# Tuning a minibinder against a GNAT family acetyltransferase

The target was a GNAT family acetyltransferase from Pseudomonadota. The site was a stretch of beta strands with exposed hydrophobic side chains, bordered by more polar loops.

Target sequence: MRVADHCLAVADLWVMSDDDDHAVAFMGLTDNSIDSLFVSPAHAGKGIGRQLVEHARSLAGPLMVDVNEQNLPAVGFYGRLGFRVTGQSERDNDGRPHPLLHMAMV

Starting binder, 91 residues: MEYLTKEEIVEIIEEYGLDDPDSEKWEELLEGINPDDPDIQEMFYKFVKLYRKVKDKLTKKQRKMLIKLFLEVLEFEMMSPEEKREYLANQ

A model of the two together, with the target as the first chain:
């Protein structure tokens, strides 16, 4: 499975496509920070999110991500991939009162 | 400090195009959003921030592809646990 569309890599966007060139996931990656990760629910359970994160690590080294604390599925996902909580903020990046976890690979 | 705005929702719909057979479904989905749901706010914030960064470097087809995938993820995330189980069992 291809991890990236080369025409999009320059814009901090990575797109994973299936064998028919349909997009099944995309990721925003700036330096070593995962800005966003979206995976097609039609391809759930196939490890696509893990594959994309592992590809990002191969490119940028140990990764970081910020996740709202209440987003337990996302916190669990990154934890299983070796991210640890390194800090938190009482407000998210927009100043709203949604605690934000800072997570990083060790 | 940006929150999802009505103008951003309209912009996503216009970028997707009204010639898609699912456009009425997507409009209904977007109108049904609880704007105070922090999971939904997080999703929109992350998508809109990325989309604004990359859209001028994408073809029209590529923009529609990203928007469609985001909307499919959003639709799934708004499902109840039972609806999610039924969706996944039918894949």
């Amino acid at each position: 499975m291809r991890v990236a569309d080369h025409c999009l890599a320059v814009a901090d966007l990575w797109v994973m496509s299936d064998d028919d060139d349909h997009a099944v996931a995309f990721m925003g990656l700036t330096d070593n920070s995962i800005d966003s990760l979206f995976v097609s629910p039609a391809h759930a359970g196939k490890g696509i999110g893990r594959q994309l994160v592992e590809h990002a690590r191969s490119l940028a080294g140990p990764l970081m991500v910020d996740v709202n604390e209440q987003n337990l599925p996302a916190v669990g996902f990154y934890g299983r991939l070796g991210f640890r909580v390194t800090g938190q903020s009482e407000r998210d990046n927009d100043g709203r009162p949604h605690p934000l976890l800072h997570m990083a690979m060790v | 400090m940006e929150y999802l705005t009505k103008e951003e929702i309209v912009e996503i719909i216009e970028e997707y195009g009204l010639d898609d057979p699912d456009s009425e479904k997507w409009e209904e989905l977007l109108e049904g959003i609880n704007p105070d749901d922090p999971d939904i706010q997080e999703m929109f914030y992350k998508f809109v921030k990325l989309y604004r960064k990359v859209k001028d470097k994408l073809t029209k087809k590529q923009r529609k592809m990203l928007i469609k995938l985001f909307l499919e993820v959003l639709e799934f995330e708004m499902m109840s646990p039972e609806e999610k189980r039924e969706y996944l069992a039918n894949q």

Binder helices 3 and 4 lay across target Leu13, Phe26 and Phe38, while helix 5 reached target Pro41 and Ala42. Every structure and binding effect here was computed, not measured. Each trial modified the working design, meaning the best so far, and residues belong to the binder unless marked as the target's.

## Trial 1: Leu58 to Val

With Leu58 swapped to Val, predicted binding was about the same. This loop leucine had rested against target Leu13, whereas the shorter valine only grazed target Val10 and Leu13, suggesting that the contact mattered little. Leu58 stayed.

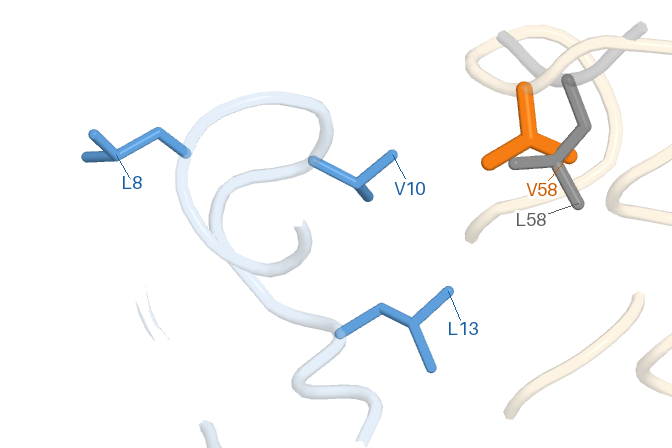
Leu58 to Val near target Val10 and Leu13, with the old side chain gray, the new orange and target residues blue. Here and below, any dashes link polar atoms that lie close in one sampled model; only those that persist from model to model count as bonds in the text.

## Trial 2: Leu50 to Phe, Lys57 to Met, Leu66 to Met

With these three swaps in place, the binder was predicted to bind far worse. On helix 3, Phe50 traded target Phe26 for target Asp12 and Leu13, and Met57 settled against target Ala11. On helix 4, Met66 kept leucine's partners, target Leu13 and Phe26. Val54 lost target Leu13, so the new ring may have crowded the patch, but no swap was isolated. None was kept.

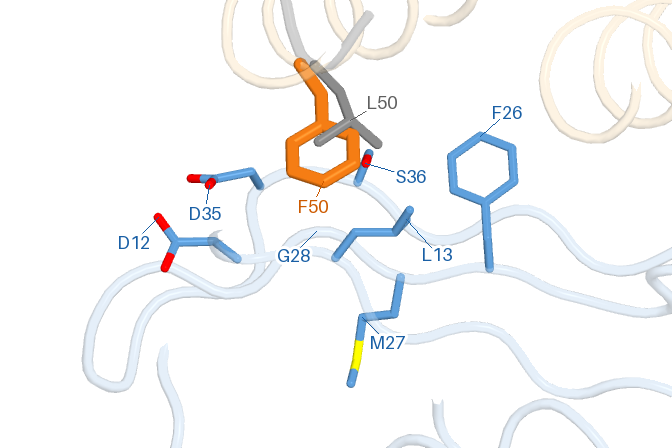
Leu50 to Phe among target Asp12, Leu13, Phe26 and Gly28.

## Trial 3: Leu69 to Val

For predicted binding, Leu69 to Val was beneficial. This helix 4 leucine had spanned target Ala23 through Phe26, plus Ser40. Valine gave up target Ala25 and Ser40 but gained Phe38, while the binder's Glu72 formed a hydrogen bond to target Ser40. The compact side chain probably suited the aromatic patch and left room at the serine. Val69 joined the working design.

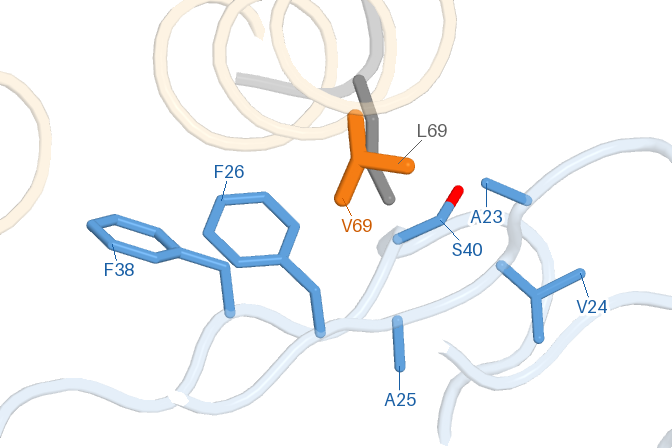
Leu69 to Val against target Ala23, Phe26, Phe38 and Ser40.

## Trial 4: Leu66 to Arg

The way I see it, Leu66 to Arg was a large loss for predicted binding. Arginine kept target Phe26 but lost Leu13, and the binder's Glu42 lost its hydrogen bond to the target's Asn68 backbone. Burying a charge in this hydrophobic spot was probably costly. Leu66 stayed.

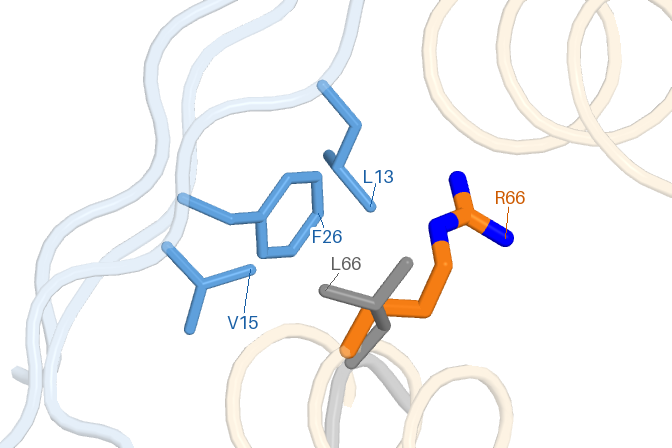
Leu66 to Arg beside target Leu13, Val15 and Phe26.

## Trial 5: Leu88 to Met

After Leu88 to Met, the modelled complex held about as well as before. On helix 5, leucine had only brushed target Pro41 and Ala44, and methionine brushed just the latter. The position looked peripheral, and the swap was dropped.

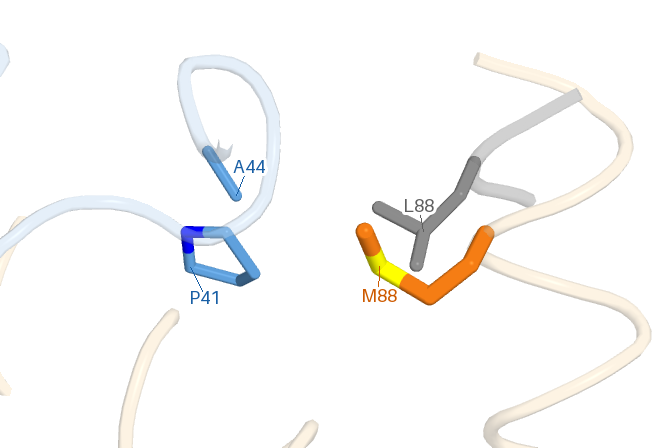
Leu88 to Met near target Pro41 and Ala44.

## Trial 6: Tyr87 to Phe

Swapping Tyr87 to Phe left expected binding essentially untouched. The helix 5 ring still lay on target Pro41 and Ala42, but the hydroxyl's hydrogen bond to that alanine's backbone disappeared. The bond was apparently dispensable. The working design kept tyrosine.

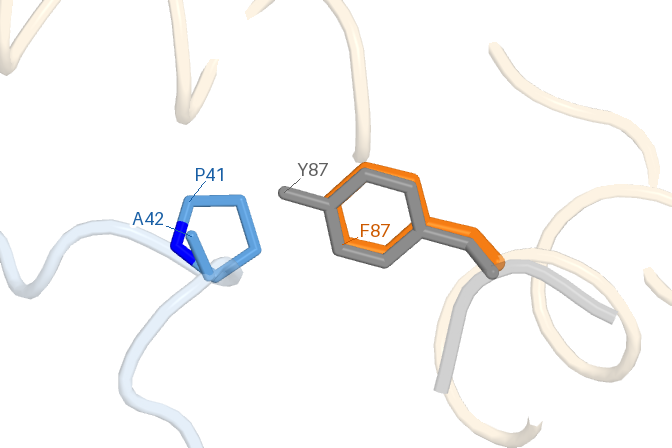
Tyr87 to Phe against target Pro41 and Ala42.

## Trial 7: Glu2 to Ile, Val73 to Ser, Gln91 to Tyr

Carrying these swaps, the binder was predicted to bind worse. Near the chain ends, Ile2 made a backbone hydrogen bond to target Arg96 and Tyr91 kept contact with target Ala42. On helix 4, Ser73 exchanged packing against target Phe38 for a hydrogen bond to the target's Val39 backbone. I suspect that was a poor trade, though it was never tested alone. All were discarded.

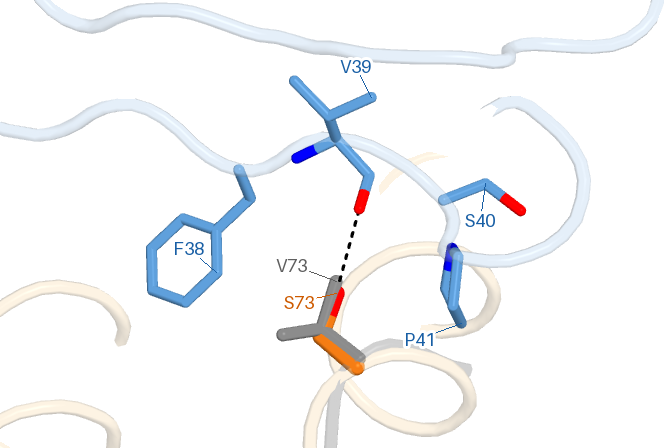
Val73 to Ser beside target Phe38 and Val39.

## Trial 8: Tyr3 to Arg, Asp39 to Glu, Leu66 to Phe

For computed binding, this trio was very harmful. Arg3 lost tyrosine's contact with target Arg96, and Glu39, on helix 3, lost aspartate's hydrogen bond to target Gln70. Phe66 still met target Leu13 and Phe26. The binder's Glu42 and Lys46 both lost hydrogen bonds to the target backbone, hinting that the combination unseated helix 3. Nothing carried forward.

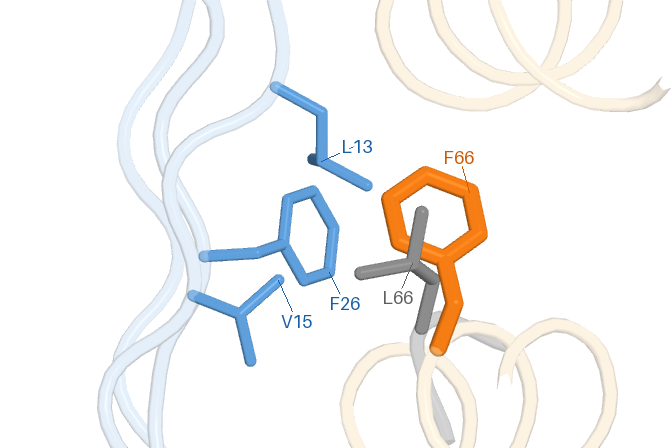
Leu66 to Phe beside target Leu13, Val15 and Phe26.

## Trial 9: Pro38 to Leu, Met43 to Phe, Lys61 to Met

I read these swaps as a loss for predicted binding. On helix 3, Pro38 had sat against target Gln70, whereas leucine only skimmed that region. Phe43 kept methionine's contact with target Phe38, and position 61 had no steady partner either way. Losing proline's rigidity or adding bulk at 43 could have been responsible. The set was rejected.

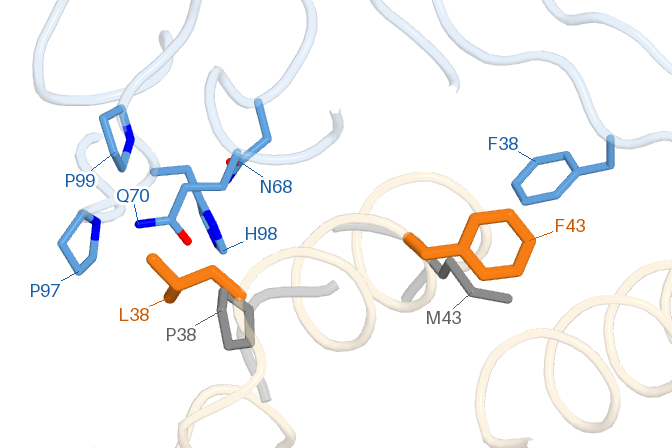
Pro38 to Leu and Met43 to Phe near target Phe38, Gln70 and His98.

## Trial 10: Phe70 to Trp, Val73 to Ile, Leu88 to Asp

Owing to these swaps, the modelled complex weakened. Trp70 and Ile73 both stayed on target Phe38, with the isoleucine also reaching target Val39 and Ser40, while Asp88 made no lasting contact. However, Val69 lost target Phe38 and Glu72 lost its bond to target Ser40. Extra bulk on helix 4 may have displaced those neighbours. None was adopted.

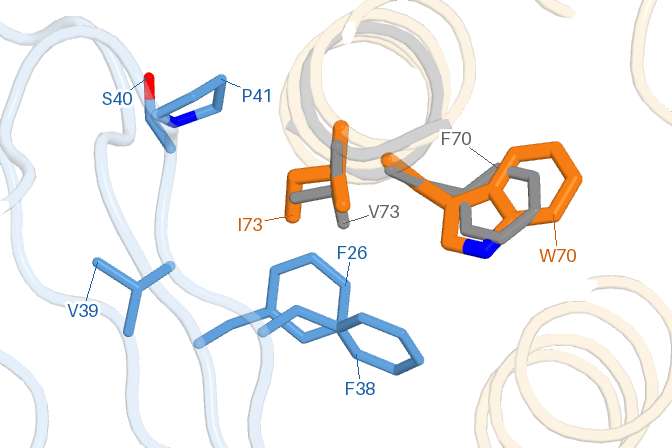
Val73 to Ile and Phe70 to Trp around target Phe38, Val39 and Ser40.

## Trial 11: Asp39 to Ile, Met65 to Gln, Tyr87 to Phe

Once these swaps were made, predicted binding improved. Ile39 replaced a hydrogen bond to target Gln70 with packing across target Asn68, Gln70 and Asn71, a reminder that polar residues also offer surface to rest on. On helix 4, Gln65 kept target Ala23 and added a hydrogen bond to the target's Asp21 backbone.

Phe87 again kept its packing without the hydrogen bond. Since it had been neutral alone, the gain probably came from one or both of the others. All three entered the working design.

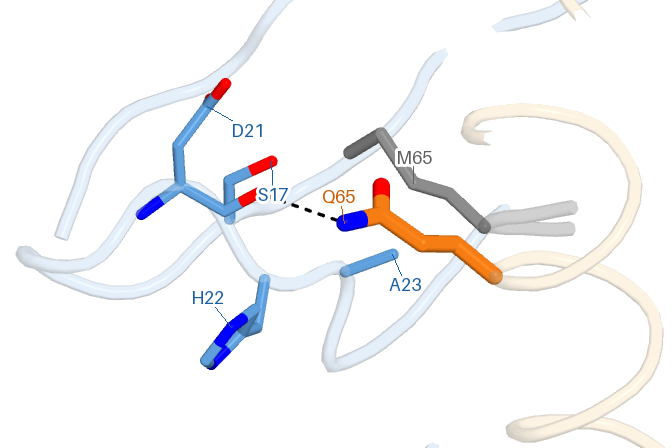
Met65 to Gln beside target Asp21, His22 and Ala23.

## Trial 12: Tyr3 to Asn

With Tyr3 changed to Asn, the binder was expected to bind about the same. This loop tyrosine had leaned on target His98, and asparagine found no steady partner, so the contact seemed to contribute little. Tyr3 stayed.

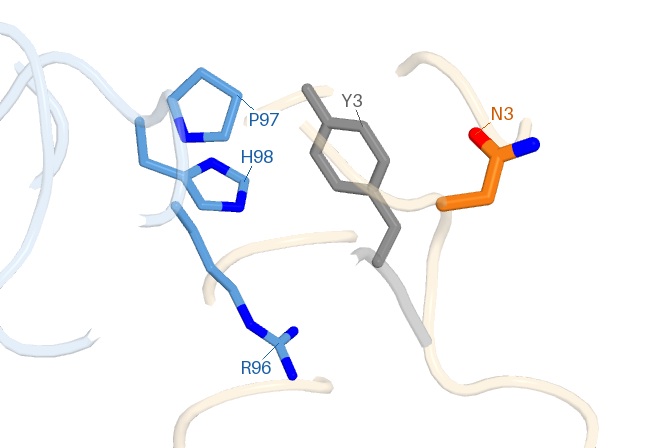
Tyr3 to Asn near target Arg96, Pro97 and His98.

## Trial 13: Tyr3 to Ala

For predicted binding, Tyr3 to Ala was inconsequential. Alanine lost target His98 and only grazed target Asp94, while Tyr45 picked up target Asn93. This again suggested that the ring was optional. The swap was not kept.

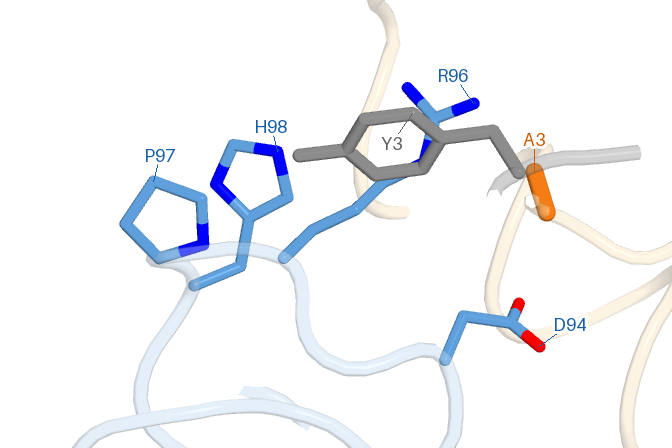
Tyr3 to Ala near target Asp94 and His98.

## Trial 14: Glu42 to Asp

To my eye, Glu42 to Asp was a non-event for computed binding. The shorter helix 3 side chain lost its hydrogen bond to the target's Asn68 backbone and hardly reached that residue, which Ile39 also lost. Tyr45 gained target Asn93, but the contacts don't clearly explain the tolerance. Glu42 remained.

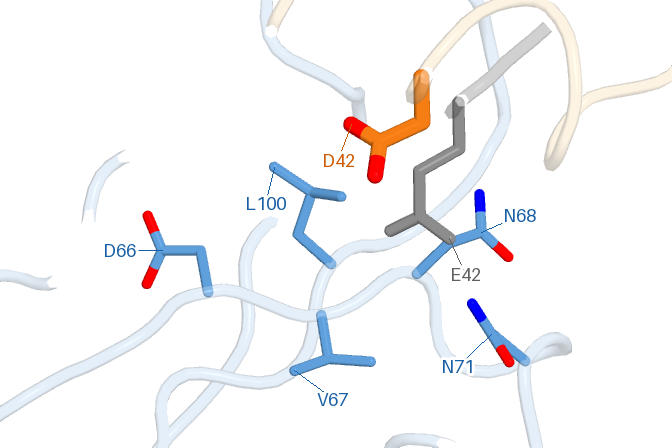
Glu42 to Asp near target Asn68 and Leu100.

## Trial 15: Glu2 to Gln, Gln65 to Glu, Phe76 to Met

These swaps together weakened the predicted complex. Gln2 gained target Arg96, and Met76 kept helix 4's contact with target Pro41. Glu65 lost the bond to the target's Asp21 backbone, bonding instead to target His22 and the Ala23 backbone. A carboxylate cannot donate hydrogen bonds as an amide does and may suit this acidic loop poorly, though losing the ring at 76 could also have mattered. All were dropped.

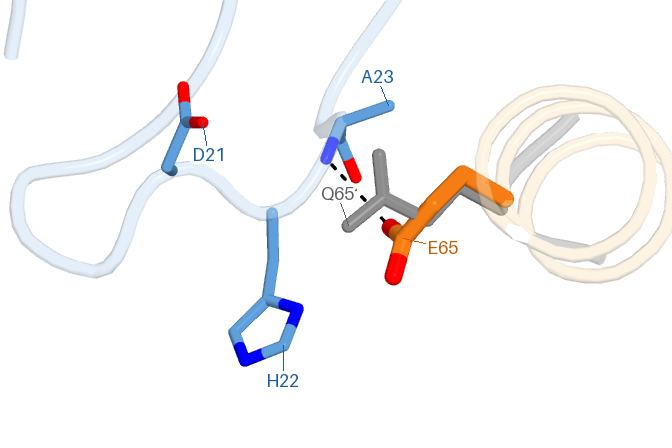
Gln65 to Glu beside target Asp21, His22 and Ala23.

## Trial 16: Ile39 to Glu, Leu66 to Arg, Phe76 to Tyr

When these swaps were made, predicted binding was severely compromised. Glu39 gave up isoleucine's packing and merely brushed target Asn71, while Tyr76 stayed on target Pro41. Arg66 touched target Leu13, Val15 and Phe26, all hydrophobic partners for a charged side chain. Its earlier result alone made it the main suspect. The working design was unchanged.

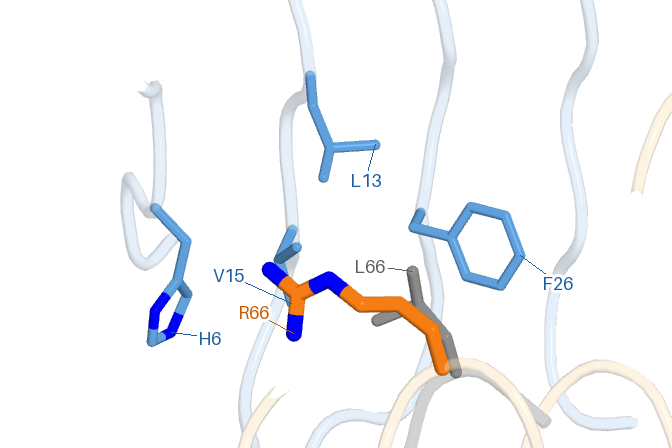
Leu66 to Arg among target His6, Leu13, Val15 and Phe26.

## Trial 17: Tyr45 to Arg, Lys53 to Glu, Leu66 to Tyr

With this set in place, the binder was predicted to bind worse. On helix 3, Arg45 gained a salt bridge to target Asp94. Glu53, however, lost lysine's salt bridge to target Asp12 and hydrogen bond to target Thr30, and put like charges together. Tyr66 kept leucine's partners, but Phe47 and Leu50 lost target Phe26. Repulsion, crowding or both may have outweighed the new bridge. None was kept.

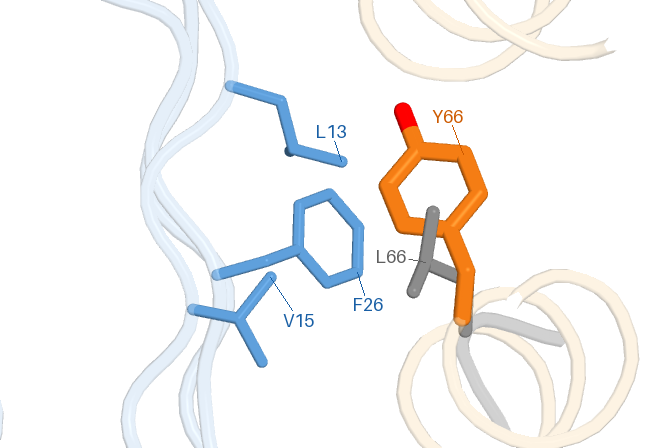
Leu66 to Tyr beside target Leu13, Val15 and Phe26.

## The final design and what this target wants

The best design came from trial 11, carried Asp39 to Ile, Met65 to Gln, Leu69 to Val and Tyr87 to Phe, and was predicted to bind better than the start.

Final sequence: MEYLTKEEIVEIIEEYGLDDPDSEKWEELLEGINPDDPIIQEMFYKFVKLYRKVKDKLTKKQRKQLIKVFLEVLEFEMMSPEEKREFLANQ

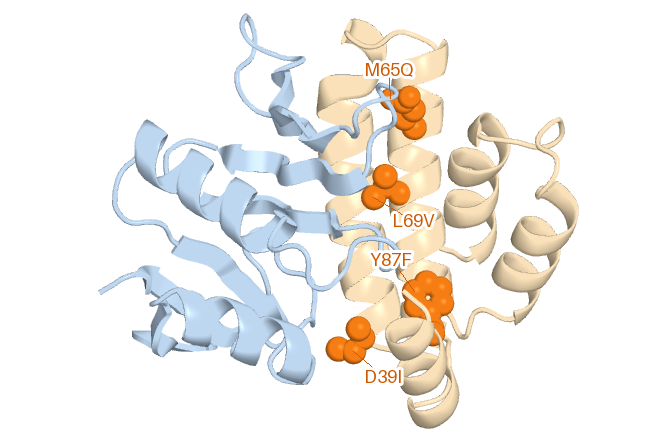
The final complex, with the target pale blue, the binder pale orange and changed side chains as orange spheres.

The predictions favored a closely fitted hydrophobic face over target Leu13, Phe26 and Phe38, built from binder Met43, Phe47, Leu50, Leu66, Val69, Phe70 and Val73. The clearest evidence supported leucine over arginine at 66 and compact valine at 69. Around the rim, combined swaps pointed to a nonpolar side chain at 39, a neutral amide at 65 and a positive charge at 53 facing target Asp12. Positions 3, 42, 58, 87 and 88 tolerated the single swaps tried.

Above all, the predictions argued against burying a charge at 66. Less certainly, they disfavored larger side chains in the central patch, serine at 73 and acidic residues facing the target's acidic loops.